# Nanobody design against tryptophan synthase

Target, tryptophan synthase from Bacillota: MSVKIIGYLSFGYPTIEKSIERADIYIKAGCDFLEVDFPTDNAYLDSDFIGGRMKAAMEACDDFDKYFKGIETLKEKYPNTPIILLAYEHTIKAIGVEKFIKRCKELETYDLIMVGLENEDIKNQLIKEGIKISCWVPFDLPEENVTSALASNGFVYLQSKSGGKEKEGYETLDKCIKYLRERGIKNPIYCGVGVSTREDIVRIEKAGADAAFIGSALLKQETDEDIINYIQSLKSN

Starting nanobody, numbered sequentially along the chain: QLQLVESGGGLVQAGGSMRLSCAASRNVGDELEGWHRQAPGKQRELVAKIIPDDASSADSVKGRFTISRDNTKNTVYLQMNSLKVEDTAVYYCAAADQGGTRIYWGQGTQVTVSS

All structures and binding changes here are computed predictions, not measurements.

## CDR3 and the target loop around Leu117

Against the target, the p.Ile103Val variant is predicted to perform far better than the starting nanobody. In CDR3, Ile103 rests against target Tyr44, Leu45 and Glu118. Valine keeps only Glu118 of these, but meets target Gly116 and forms a backbone hydrogen bond with Leu117, while binder Trp105 settles against target Tyr44 and Glu118. The shorter side chain may let the backbones approach. This variant becomes the parent sequence.

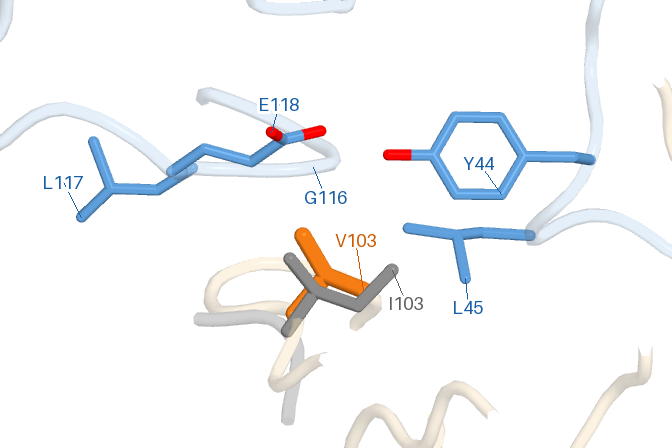
Binder p.Ile103Val, with the old side chain gray, the new one orange, and target residues including Tyr44, Leu117 and Glu118 blue. Here and below, any dashes link polar atoms that lie close in one sampled model; only those that persist from model to model count as bonds in the text.

Introduce p.Arg102Lys and what you get is an improvement in predicted binding. Binder Arg102 touches target Leu117 and forms a salt bridge with Glu120, whereas lysine pairs with target Glu144. Binder Val103 also trades target Glu118 for Tyr44. The charge is unchanged, so side-chain shape probably matters. The mutation is carried forward.

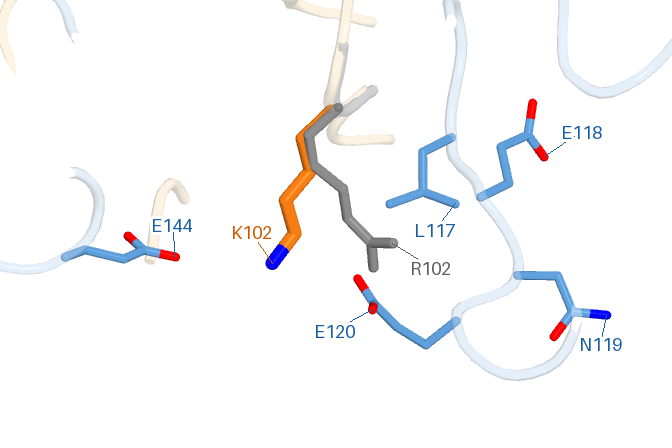
Binder p.Arg102Lys with target Leu117, Glu120 and Glu144.

## Around target Lys165 and Trp136

For modelled binding to the target, p.Asp30Gly is strongly detrimental. In CDR1, Asp30 lies against target Gly163 and pairs with Lys165. Glycine holds no lasting contact, and binder Asn27 loses its hydrogen bond to target Lys165. Contacts gained elsewhere do not compensate, perhaps because glycine also loosens the loop. The parent sequence keeps Asp30.

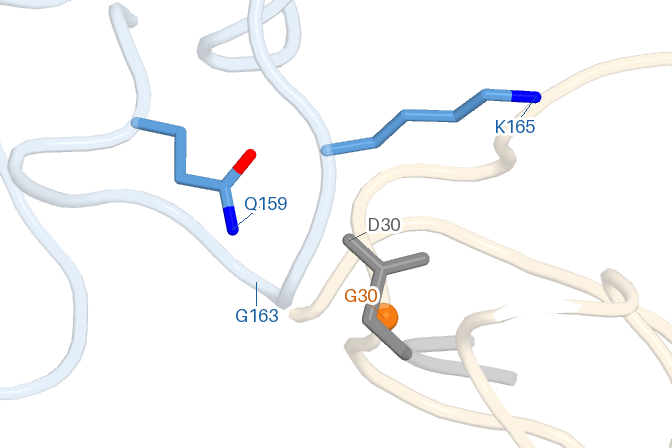
Binder p.Asp30Gly with target Gln159, Gly163 and Lys165.

The p.Gly99Tyr variant is predicted to perform far worse than the parent sequence. In CDR3, Gly99 only grazes target Trp136, while tyrosine reaches target Leu86, Trp136, Tyr157 and Val193. Binder Gln98, however, loses its hold on that tryptophan. Despite the added contact, the loop may need glycine's small size or backbone freedom. Glycine stays.

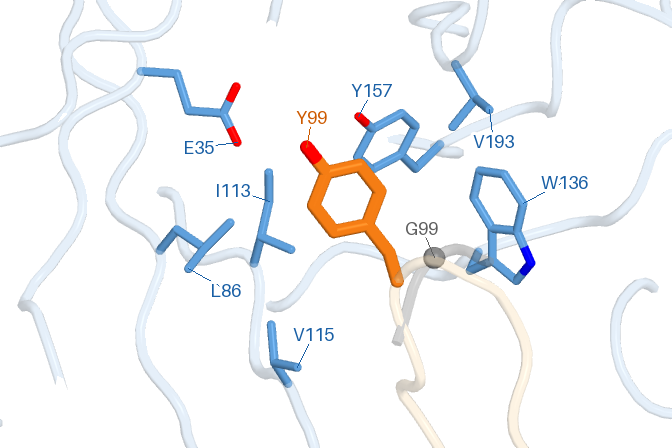
Binder p.Gly99Tyr with target Leu86, Trp136, Tyr157 and Val193.

Introduce p.Ser56Ile + p.Thr101Gln and there is essentially no shift in predicted binding. In CDR2, isoleucine replaces Ser56's hydrogen bond to target Asp48 with simple contact, and binder Lys49 loses its salt bridge to the same aspartate. In CDR3, Gln101 adds hydrogen bonds to the target backbone at Gly116, Ser134 and Trp136. Gains and losses may cancel, and neither mutation is kept.

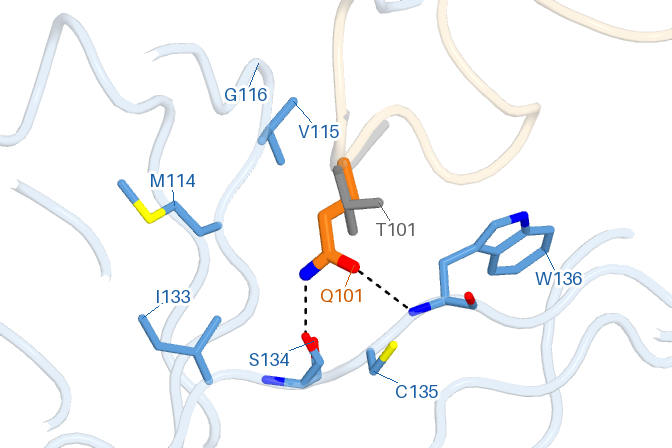
Binder p.Thr101Gln with target Gly116, Ser134 and Trp136.

## CDR3 between target Asp46 and Trp136

For predicted binding, p.Asn27Glu + p.Gly100Leu is detrimental. Binder Leu100 keeps glycine's backbone hydrogen bond to target Gly116 and adds contact with Leu45 and Asp46. In CDR1, Glu27 only brushes target Lys165, to which Asn27 is hydrogen-bonded, and binder Asp30 loses its salt bridge there. Either the disturbed CDR1 or a hydrophobic group beside a carboxylate could be responsible. The parent sequence stands.

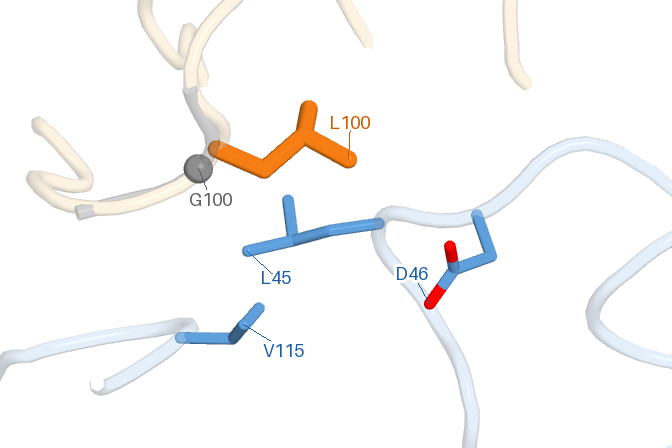
Binder p.Gly100Leu with target Leu45, Asp46 and Val115.

Against the target, the p.Ser57Tyr + p.Gly100Lys variant is predicted to perform better than the parent sequence. Binder Lys100 retains the backbone bond to target Gly116, lies along Leu45 and forms a salt bridge with Asp46. Lysine's hydrocarbon stem and charged tip seem suited to these neighbors. CDR2 position 57 has no persistent target contact before or after, although this trial cannot separate the two contributions. Both mutations are carried forward.

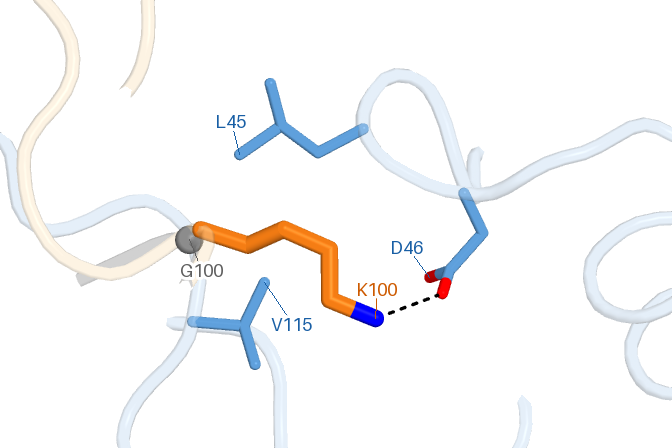
Binder p.Gly100Lys with target Leu45, Asp46 and Val115.

Introduce p.Asp97Trp + p.Thr101Leu and the result is a decline in computed binding. Binder Asp97 and Thr101 both lean on target Trp136, and neither replacement does. Trp97 merely skims target Glu144, while Leu101 keeps its backbone bonds and turns to target Met114 and Leu117. Reduced contact with the target tryptophan is a plausible cause. Both mutations are dropped.

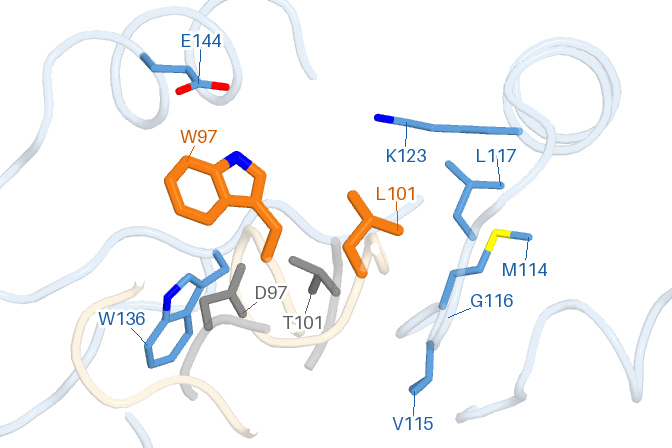
Binder p.Asp97Trp + p.Thr101Leu with target Met114, Leu117, Trp136 and Glu144.

For modelled binding, p.Gln98Glu + p.Gly99Val is strongly detrimental. Binder residue 98 stays against target Trp136 but exchanges contact with Val193 for a hydrogen bond to Gln159. Binder Val99 meets target Trp136 and Tyr157, while binder Thr101 loses its backbone bond to target Gly116. Replacing glycine may again strain the loop, though the new charge could also contribute. Neither mutation is kept.

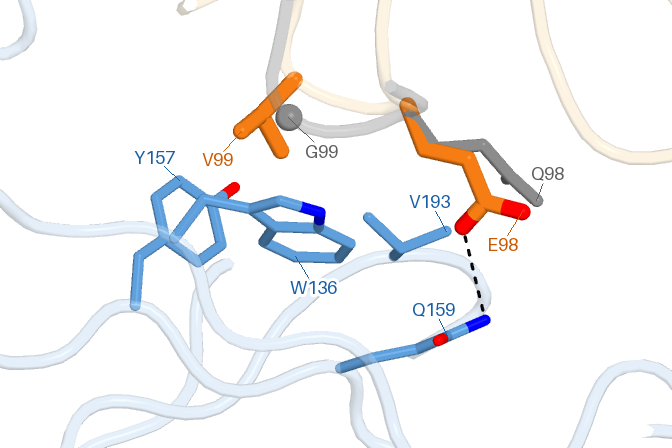
Binder p.Gln98Glu + p.Gly99Val with target Trp136, Tyr157, Gln159 and Val193.

## The target's Asp46–Asp48 patch and the surrounding CDRs

The p.Lys49Asp variant is predicted to perform far worse than the parent sequence. In CDR2, Lys49 donates a hydrogen bond to the backbone of target Asp46. Aspartate cannot do this and disengages, and binder Ser56 loses its bond to target Asp48. Repulsion from this acidic patch may add to the cost. Lysine stays.

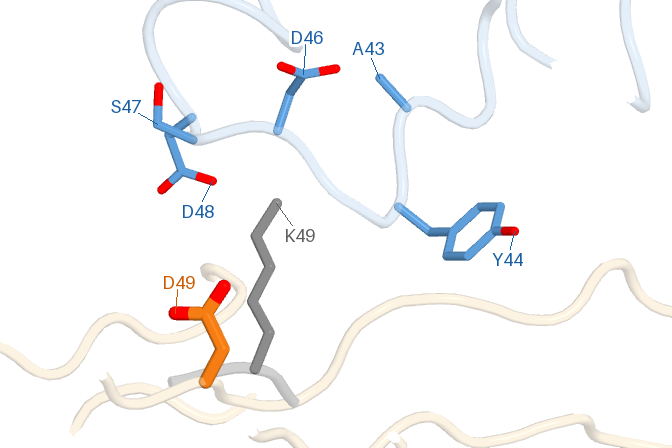
Binder p.Lys49Asp with target Asp46, Ser47 and Asp48.

Introduce p.Lys100Leu + p.Thr101Trp and what you get is a steep decline in predicted binding. Binder Leu100 still touches target Leu45 and Asp46 but cannot form lysine's salt bridge. Binder Trp101 preserves the backbone bonds and adds side-chain contact with target Leu117 and Cys135. The lost charge pair is a likely cause, though tryptophan's bulk may share the blame. The parent sequence is unchanged.

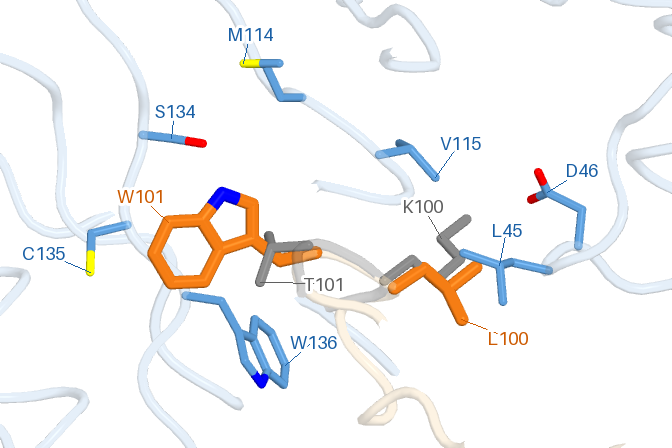
Binder p.Lys100Leu + p.Thr101Trp with target Leu45, Asp46, Cys135 and Trp136.

For predicted binding to the target, p.Glu31Phe + p.Asp54Thr is beneficial. In CDR1, Glu31 gives up a salt bridge with target Lys165, as does binder Asp30. Neither Phe31 nor CDR2 position 54, old or new, holds the target steadily, although binder Ile51 now meets target Asp46. The contacts do not readily explain the gain, but shedding negative charge may help near an acidic surface. Both mutations join the parent sequence.

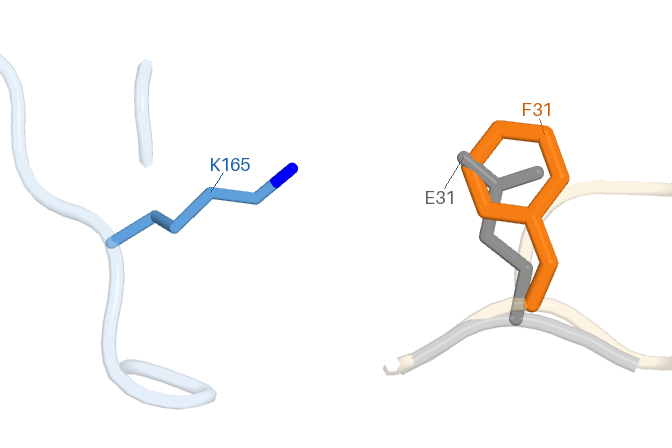
Binder p.Glu31Phe with target Lys165.

Against the target, the p.Lys100Tyr variant is expected to perform far worse than the parent sequence. Tyrosine keeps the contact with target Leu45 and the backbone bond to Gly116, but loses the salt bridge to Asp46. Binder Lys49 also parts from target Asp48. This single mutation suggests that an aromatic ring cannot substitute for the charge here. It is discarded.

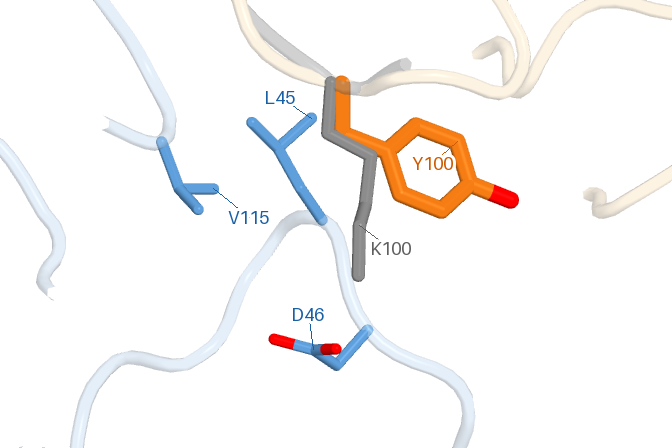
Binder p.Lys100Tyr with target Leu45, Asp46 and Val115.

Introduce p.Lys49Ser and computed binding falls sharply. In the parent sequence, binder Lys49 now both bonds to the backbone of target Asp46 and pairs with Asp48. Serine, short and uncharged, does neither. Because it brings no negative charge, losing lysine appears costly in itself. The mutation is not kept.

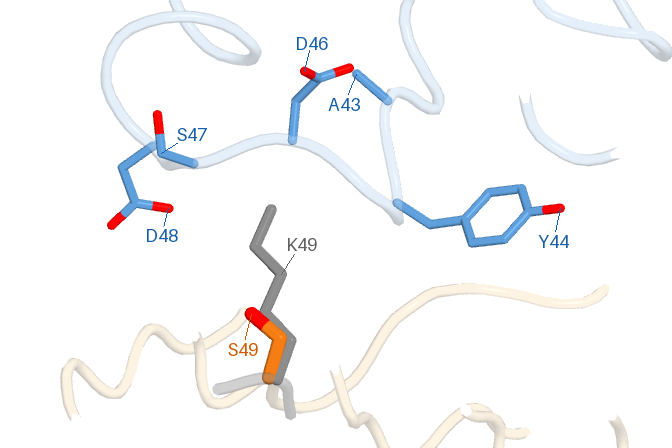
Binder p.Lys49Ser with target Asp46, Ser47 and Asp48.

For modelled binding, p.Lys49Phe + p.Gly99Ser is strongly detrimental. Binder Phe49 rests against target Ser47 but makes neither of lysine's polar interactions. Binder Ser99 presses against target Trp136 and Tyr157, where glycine makes only glancing contact with the tryptophan. Earlier trials suggest that either mutation could hurt, and both are dropped.

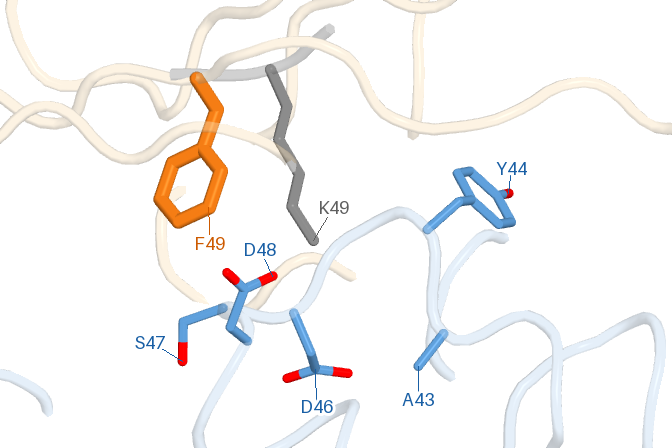
Binder p.Lys49Phe with target Asp46, Ser47 and Asp48.

## The whole interface

The best design carries p.Glu31Phe + p.Asp54Thr + p.Ser57Tyr + p.Gly100Lys + p.Arg102Lys + p.Ile103Val. It is predicted to bind far better than the starting nanobody, and its interface is modelled with confidence.

Final sequence: QLQLVESGGGLVQAGGSMRLSCAASRNVGDFLEGWHRQAPGKQRELVAKIIPDTASYADSVKGRFTISRDNTKNTVYLQMNSLKVEDTAVYYCAAADQGKTKVYWGQGTQVTVSS

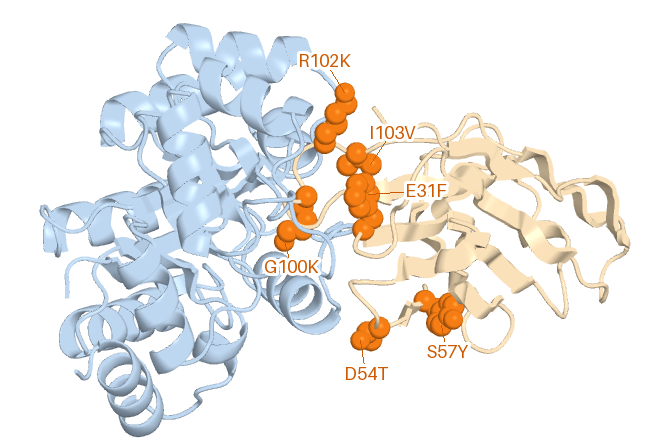
The final complex, with the target pale blue, the binder pale orange and side chains that differ from the start as orange spheres.

The predictions favor a binder that meets target Asp46 and Asp48 with long, positive side chains, namely lysines at positions 49 and 100. They also favor a CDR3 backbone hydrogen-bonded to target Gly116 and Leu117 through binder positions 100, 101 and 103, with a compact valine at 103 and lysine over arginine at 102. Around this core, binder His36, Leu46, Ala96 and Val103 cover target Tyr44 and Leu45, while binder Asp97 and Gln98 lie against target Trp136.

The same predictions argue against replacing binder Lys49, Lys100 or Gly99, or reducing Asp30 to glycine. The mutations at binder positions 31, 54 and 57 are supported only in combination. Extra hydrophobic bulk at binder positions 97 and 99 to 101 is best avoided, since every variant carrying it is predicted to bind worse, even when the new side chain touches more of the target.